# Nanobody substitutions against a DUF3127 protein

The target is a DUF3127 domain-containing protein from Bacteroidales.

Target sequence: MEITGIIKKIYPLQEGTSKSTGNKWKSMEFLLETEDRYPQSACLQLMNDNCTRFEIKEGDKVKVQFDLKAREWDNKAYNTLNAWKVDKVQ

Starting nanobody, numbered sequentially rather than by an antibody scheme: QVQLVEYGGGSVQAGGYLRLSCVASGSLLSFYIVGWYRQAPGKERELVASIDRAGSTNYADSVKGRFTISRDNAKNTVYLQMNSLKPEDTAVYYCAARYVGIIDGDYWGQGTQVTVSS

Computed backbone of the complex, before any changes:
């Protein structure tokens, strides 16, 4: 899936270790707002090497390609938008 | 990685109150879904209360109106205020933090004992 907009906020890097694999993980989230008449916002998540692969900053206009994933805990569902490509736009 | 320590367990008589604290280090709890779970002897672990990143709460029916979960991001701490305690609230209480988007990104404390006598 794809979304284009302005990066409004970049949140601090989060880190941990996967219990099942023992591998370390990194996650960096950013808030994107579309430039439509009625702007929409989404929180996108960069994982692992992607946290450093894309040099983003607040105010950048970007095109983001992402996957949708949902997890369920305690009878509630939570979505994630996993960004796997970020391209700066003029 | 996030490490969780529970505080505030103990013994209290029915009708009493306790406040549990879940203090985190190594990561910011504001990025996690945080929950309190409990396990009594011979029973399965069950959700007591949770608070998501937006502050939305979820409570087990058995504790609604008596227990309140809250978050203090400045102290990297999540609380469980337990009022009107009953003997059936006796259990080991665990704090857990879950990072959405990581399948095994849940982290648990060691647990704290709560005992409510009649």
């Amino acid at each position: 899936m794809e979304i284009t907009g302005i990066i409004k906020k970049i949140y601090p890097l989060q880190e941990g270790t996967s219990k099942s694999t023992g591998n370390k993980w990194k996650s960096m989230e950013f808030l994107l707002e579309t430039e439509d008449r009625y702007p929409q916002s989404a929180c996108l998540q960069l994982m692992n090497d992607n946290c450093t692969r894309f040099e983003i900053k607040e105010g950048d206009k970007v095109k983001v390609q992402f996957d949708l994933k949902a997890r369920e805990w305690d009878n509630k569902a939570y979505n994630t938008l996993n960004a796997w490509k970020v391209d700066k736009v003029q | 990685q996030v490490q969780l320590v529970e505080y505030g367990g103990g013994s209290v008589q029915a009708g009493g109150y306790l406040r549990l604290s879940c203090v985190a280090s190594g990561s910011l709890l504001s990025f996690y879904i945080v929950g309190w779970y409990r396990q009594a002897p011979g029973k399965e672990r069950e959700l007591v209360a949770s608070i998501d990143r937006a502050g939305s709460t979820n409570y087990a029916d058995s504790v609604k109106g008596r227990f309140t979960i809250s978050r203090d991001n400045a102290k990297n701490t999540v609380y469980l205020q337990m009022n009107s305690l009953k003997p059936e609230d006796t259990a080991v209480y665990y704090c857990a933090a879950r990072y959405v988007g990581i399948i095994d990104g849940d982290y648990w404390g060691q647990g704290t004992q709560v005992t409510v006598s009649s």

Every structure and outcome here is a computed prediction, with nothing measured in a lab.

## 1. What do S27K, L28R and Y99V do together?

This mutant scores below the starting design, which remains the incumbent. In CDR3, Y99 lay against target Q14 and W25 and hydrogen-bonded to target S27 and E29. In CDR1, the binder's S27 bonded to the target's E15 backbone, while L28 made little contact. The mutant cannot be placed reliably. Valine lacks tyrosine's ring and hydroxyl, a plausible cause, but the two new positive charges could also matter.

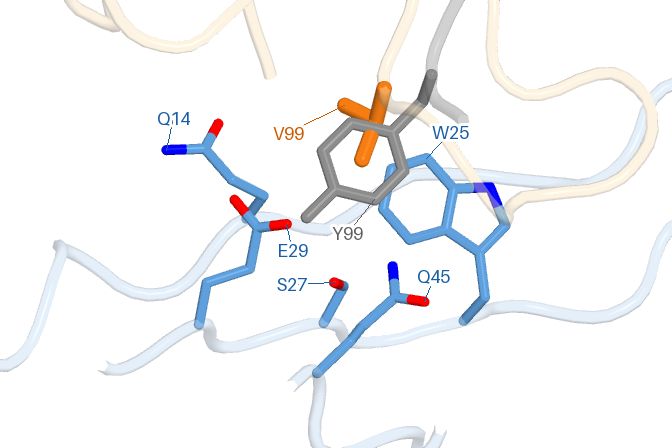
Y99V beside target Q14, W25, S27 and E29, with the old side chain gray, the new one orange and target residues blue. Here and below, any dashes link polar atoms that lie close in one sampled model; only those that persist from model to model count as bonds in the text.

## 2. How does the binder respond to I33T, R98D and Y99F?

The modelled interaction gets much weaker. I33 in CDR1 rested on target W73 and Y78, and R98 in CDR3 formed a salt bridge with target D74. No dependable complex emerges, so the causes are inferred: threonine offers less nonpolar surface, aspartate may repel D74, and phenylalanine lacks the hydrogen-bonding hydroxyl of Y99.

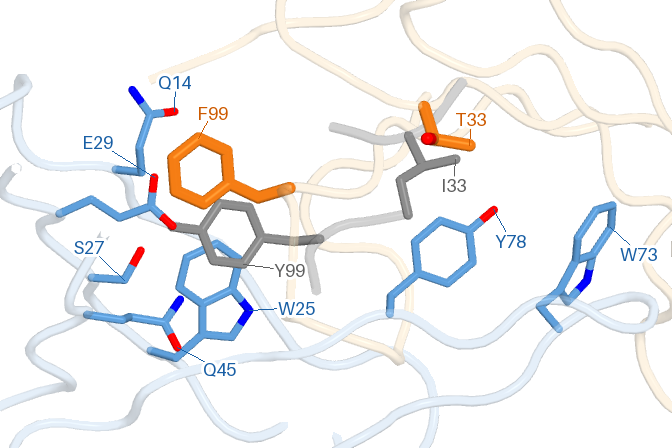
Y99F and I33T with target W25, S27, E29, W73 and Y78.

## 3. What happens with R98Y?

It scores about level with the incumbent and is not kept. Tyrosine touches target W73 as arginine did, but the salt bridge to target D74 goes, along with framework Y37's contacts there. Either that bridge is dispensable or new packing, such as binder S50 against W73, compensates.

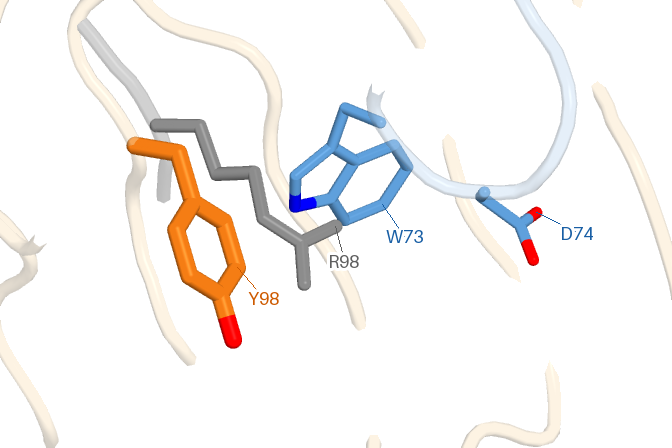
R98Y beside target W73 and D74.

## 4. What is the effect of F31L?

Predicted binding is essentially unchanged, so the incumbent stays. In CDR1, leucine retains phenylalanine's contacts with target Y11 and Q14 but gives up P12, which binder L28 picks up. An aromatic ring seems unnecessary here.

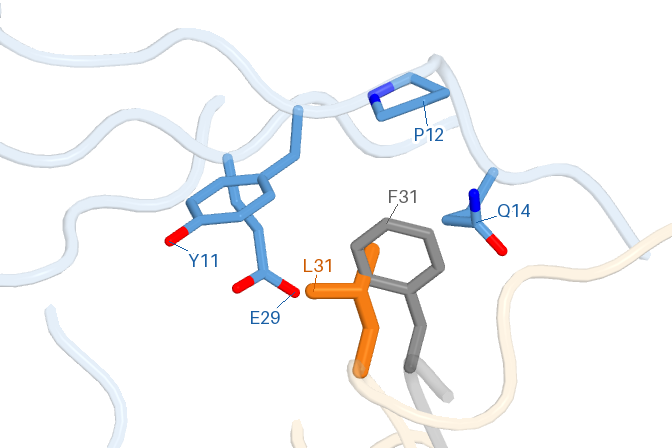
F31L near target Y11, P12 and Q14.

## 5. How does R98H fare?

This substitution is expected neither to help nor to hurt, and is set aside. Histidine lies against target W73 without bridging to D74, while binder L47 and S50 also reach W73. As with tyrosine, the design tolerates losing the ion pair while this packing persists.

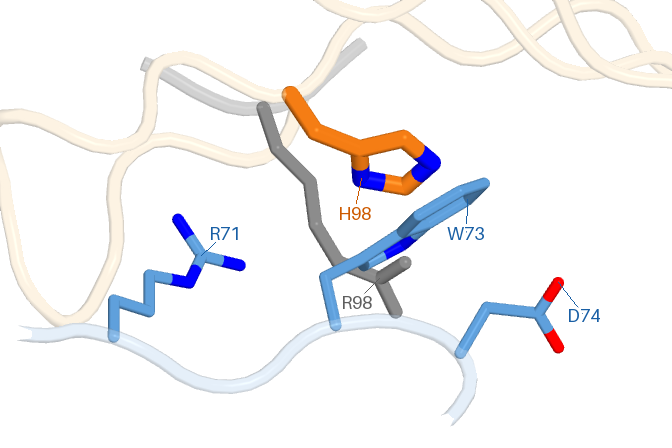
R98H with target R71, W73 and D74.

## 6. What comes of combining F31L, N58Y and I102G?

The mutant roughly ties with the incumbent, which stays. L31 touches only target Q14, and Y58 in CDR2 loses asparagine's contact with target K76. In CDR3, glycine gives up I102's packing against target W25 and M47, but the backbone at 101 and 102 now bonds to target Q45 and R71. These bonds may offset the lost packing.

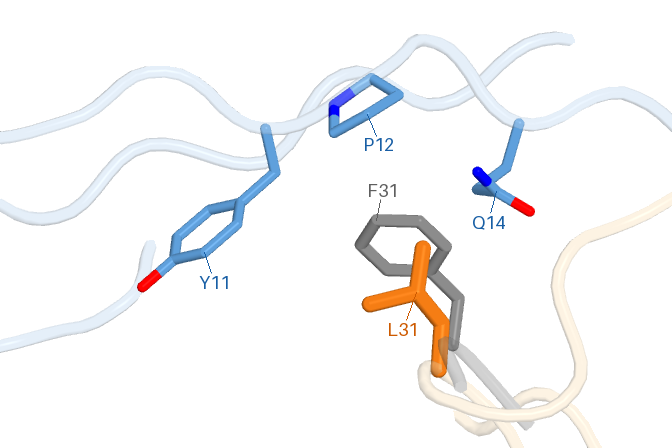
F31L alongside target Y11, P12 and Q14.

## 7. Where do S27G, R98I and I102L leave the design?

The modelled interaction is about as strong as before, and none is carried forward. G27 loses the bond to the target's E15 backbone, and I98 keeps target W73 but cannot pair with D74. L102 preserves the nonpolar contact with target W25 and M47 and adds a backbone bond to R71, so gains and losses may cancel.

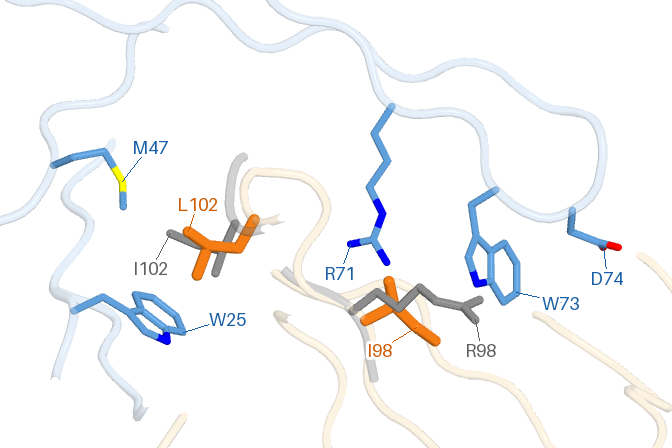
I102L and R98I among target W25, M47, R71, W73 and D74.

## 8. What does G101Q do?

The mutant is predicted to bind better and becomes the incumbent. Glycine at this CDR3 position only grazed target Q45, R71 and T80. Glutamine packs against T80 and hydrogen-bonds to it, while its backbone bonds to Q45 and R71. A polar side chain on a less flexible backbone probably settles the loop against these target strands. Nearby, binder V100 loses contact with target W73 and T80, and binder R98 now sits close to the similarly charged target R71.

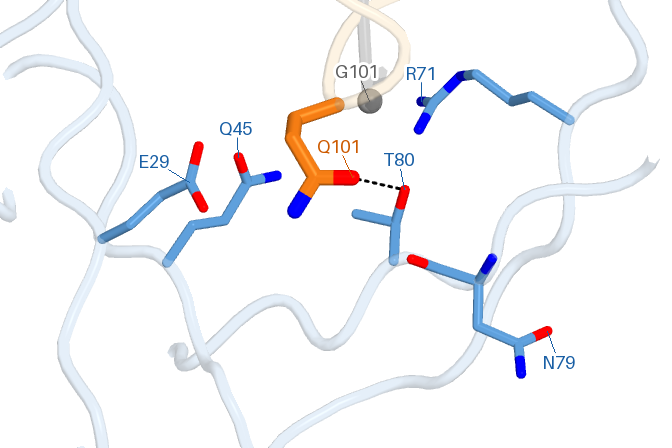
G101Q beside target Q45, R71 and T80.

## 9. What follows from S27T with I102S?

The pair scores far below the new incumbent. T27 gains a hydrogen bond to target Q14, but S102 touches only target W25, where isoleucine also reached M47. Binder Q101 loses its backbone bond to target R71. A disturbed CDR3 is a reasonable suspect, although neither substitution is isolated, and glycine at 102 was tolerated in an earlier combination.

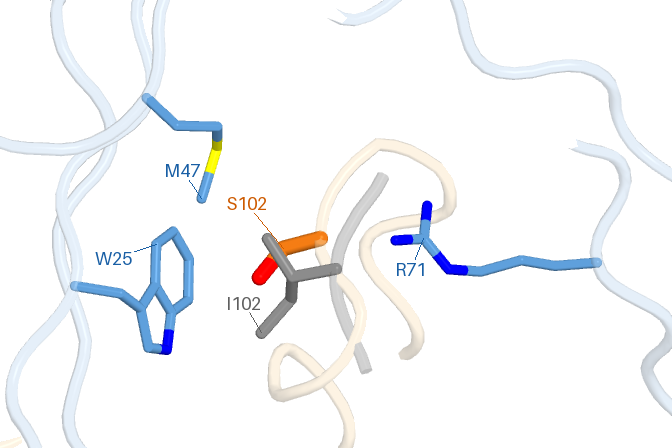
I102S near target W25, M47 and R71.

## 10. How does Q101W compare?

It is far inferior by the score. Tryptophan spreads across target E29, L44, Q45, T80 and L81 and hydrogen-bonds to E29, yet glutamine's bonds to target Q45, R71 and T80 all disappear. The bulky ring probably shifts the loop, and its broader contact does not appear to replace those bonds.

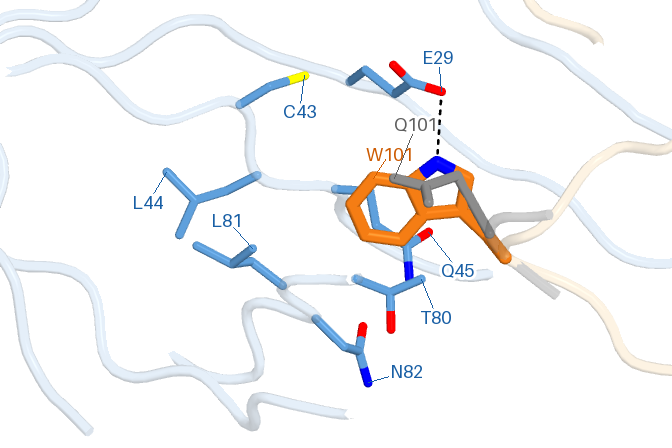
Q101W with target E29, L44, Q45, T80 and L81.

## 11. What about Y32A, Q101S and D104G?

Together they are expected to hurt greatly. Y32 in CDR1 only brushed the target, whereas Q101 bonded to target Q45, R71 and T80, and D104 in CDR3 to target S20. The mutant's placement is too uncertain to read. Serine may be too short to stand in for glutamine, and glycine removes a carboxylate and could loosen the loop.

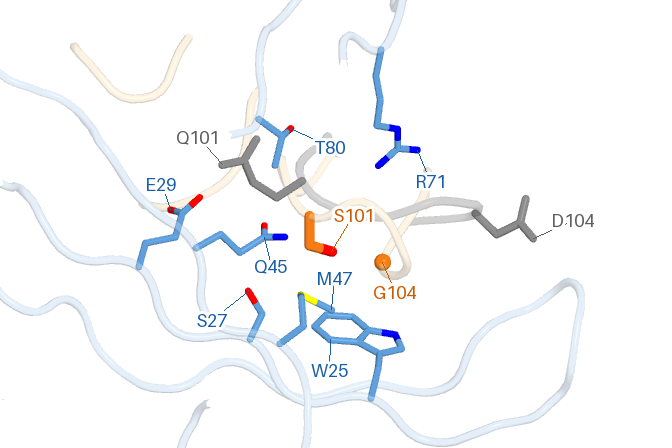
Q101S and D104G with target residues including Q45, R71 and T80.

## 12. What do S27A and I102Y change?

This mutant is predicted to bind much worse. Binder position 27 has little contact before or after, and Y102 lies against target W25 and M47 as isoleucine did. Those contacts do not explain the drop. However, binder Q101 again loses its backbone bond to target R71, suggesting that the larger ring displaces its neighbour.

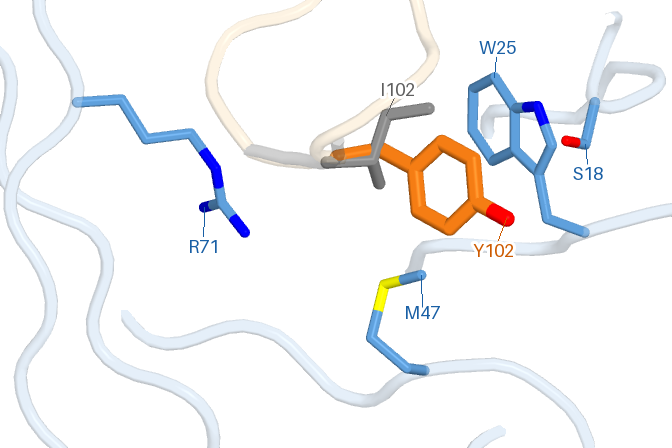
I102Y beside target S18, W25, M47 and R71.

## 13. How do R98P, V100I and Q101G act together?

The modelled interaction becomes far weaker, with no trustworthy arrangement of the two proteins. R98 had touched target W73, and V100 target Y78. Returning to G101 undoes the earlier gain, and proline may distort the start of CDR3 by restricting its backbone. The share due to V100I cannot be separated.

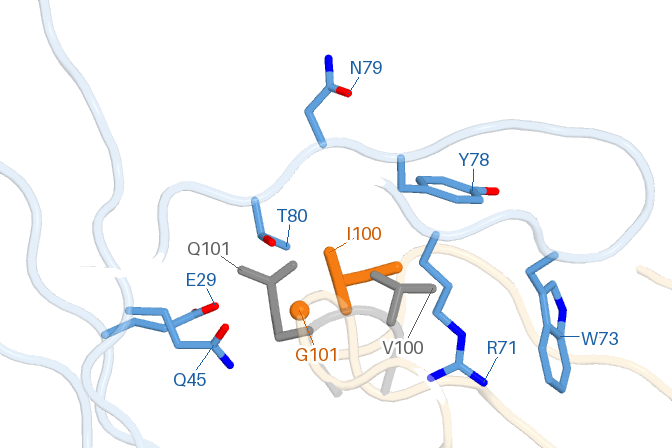
Q101G and V100I near target Q45, R71, W73, Y78 and T80.

## 14. What does R98I do by itself?

It scores below the incumbent. Isoleucine keeps the contact with target W73 and removes the positive charge near target R71, but binder Y37 loses its hydrogen bonds to target W73 and D74. That may be the cost, though Y37 parted from D74 without penalty in mutants 3, 5 and 7. The effect of position 98 seems to depend on its surroundings.

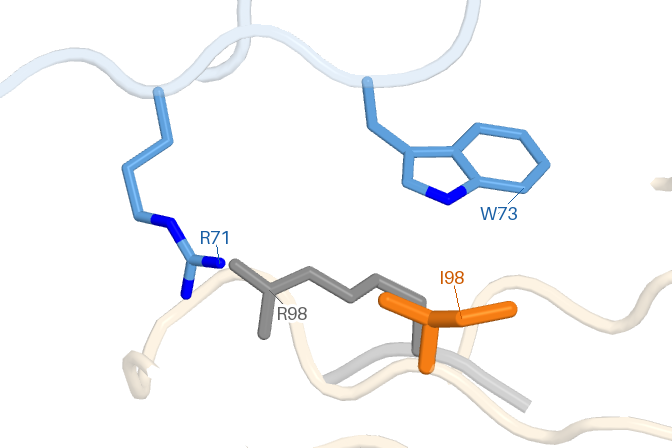
R98I next to target R71 and W73.

## 15. What is the result of D104H?

By the score, this mutant is greatly inferior. Histidine still touches target S20 but does not reproduce aspartate's hydrogen bond, and binder Q101's backbone bond to target R71 also goes. A small hydrogen-bond acceptor at 104 may help position the rest of the loop.

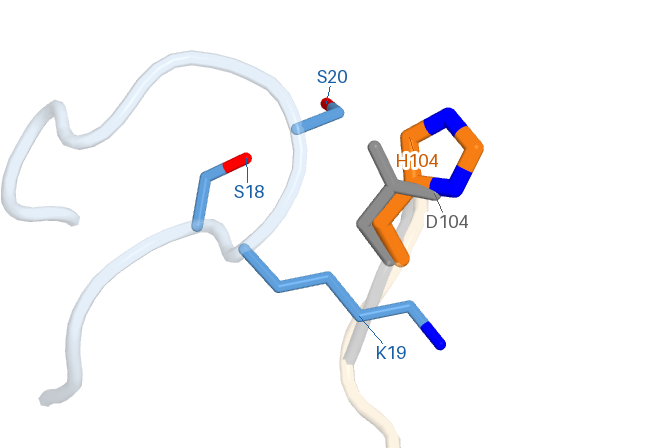
D104H with target S18, K19 and S20.

## 16. What happens when F31M joins I103P?

The modelled interaction gets stronger, and both substitutions enter the incumbent. M31 keeps target Y11 and Q14 while releasing P12. In CDR3, P103 rests against target R71, which isoleucine had only skimmed in the incumbent, and binder D104 gains bonds to the target backbone at K19 and S20. Proline may hold the loop in a useful shape, but neither substitution was tried alone.

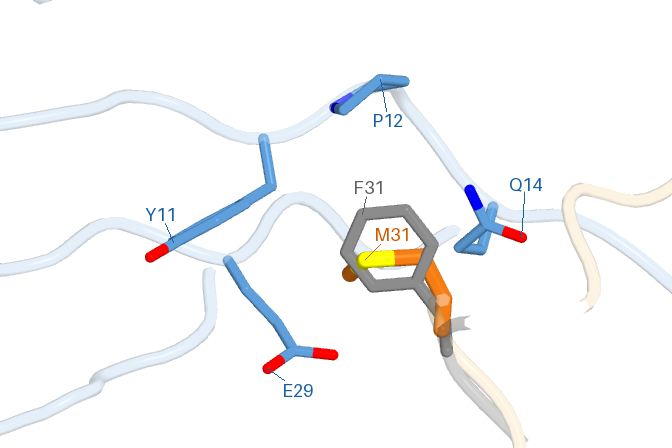
F31M near target Y11, P12, Q14 and E29.

## 17. How does the combination R98I, V100I and I102V fare?

It is superior by the score, and all three are kept. I98 retains target W73 without placing a positive charge beside target R71. I100 adds contact with R71 while keeping target Y78, and the smaller V102 still reaches target W25 and M47. Binder Y37 regains its bond to W73 and keeps the one to target D74. Since R98I alone was expected to hurt, the gain may come from its partners or from how the loop now fits as a whole.

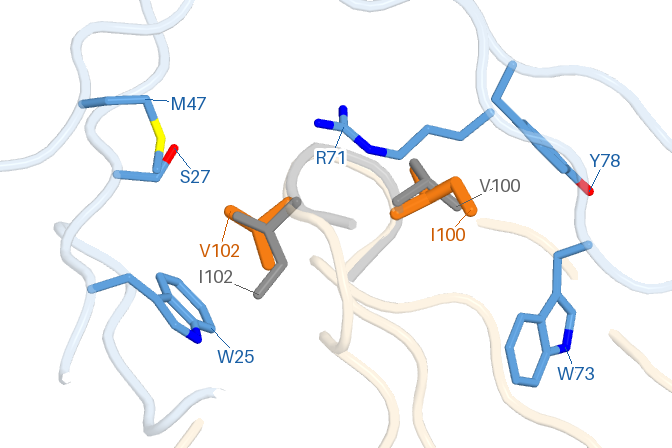
I102V and V100I among target W25, M47, R71 and Y78.

## Which design comes out on top?

Mutant 17 is the overall best and is predicted to bind far better than the start, with a confidently modelled interface. It carries F31M, R98I, V100I, G101Q, I102V and I103P.

Final sequence: QVQLVEYGGGSVQAGGYLRLSCVASGSLLSMYIVGWYRQAPGKERELVASIDRAGSTNYADSVKGRFTISRDNAKNTVYLQMNSLKPEDTAVYYCAAIYIQVPDGDYWGQGTQVTVSS

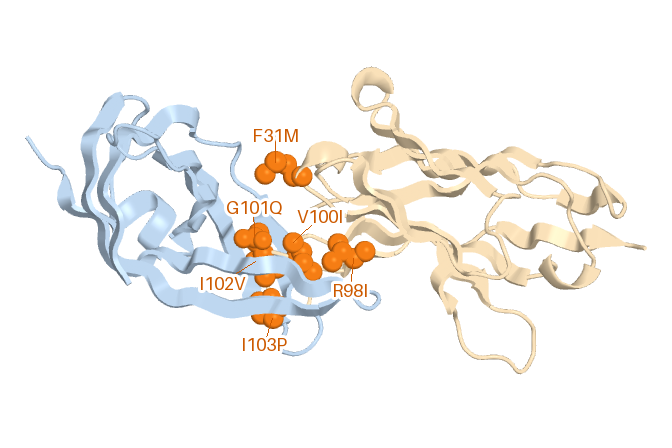
The whole final complex, with the target pale blue, the binder pale orange and side chains that differ from the start as orange spheres.

## What does this target want from a binder?

The predictions favor a CDR3 that combines hydrogen bonds to the target's strands with moderately sized nonpolar side chains. Glutamine at binder position 101 has the clearest support. Its backbone bonds to target Q45 and R71, and the R71 bond is missing in several mutants that score far lower. Aspartate suits 104, facing target S18 and S20. Y99 packs against target W25 and bonds to target S27 and E29; both mutants replacing it score lower, though each carries other substitutions.

Around these polar contacts, the favored combination sets binder I98 against target W73, I100 against target R71 and Y78, and V102 against target W25 and M47, with proline at 103. These are supported as groups rather than individually. Binder position 31 accepts several nonpolar side chains near target Y11 and Q14. In the final model, framework Y37 bonds to target W73 and D74, and binder R53 and D106 pair with target E29 and K19, although none of these binder positions was varied.

The predictions argue against tryptophan or a return to glycine at 101, and against histidine at 104. Less directly, they disfavor serine or tyrosine at 102 and aspartate or proline at 98. They favor preserving the loop's hydrogen bonds over adding bulk for more contact.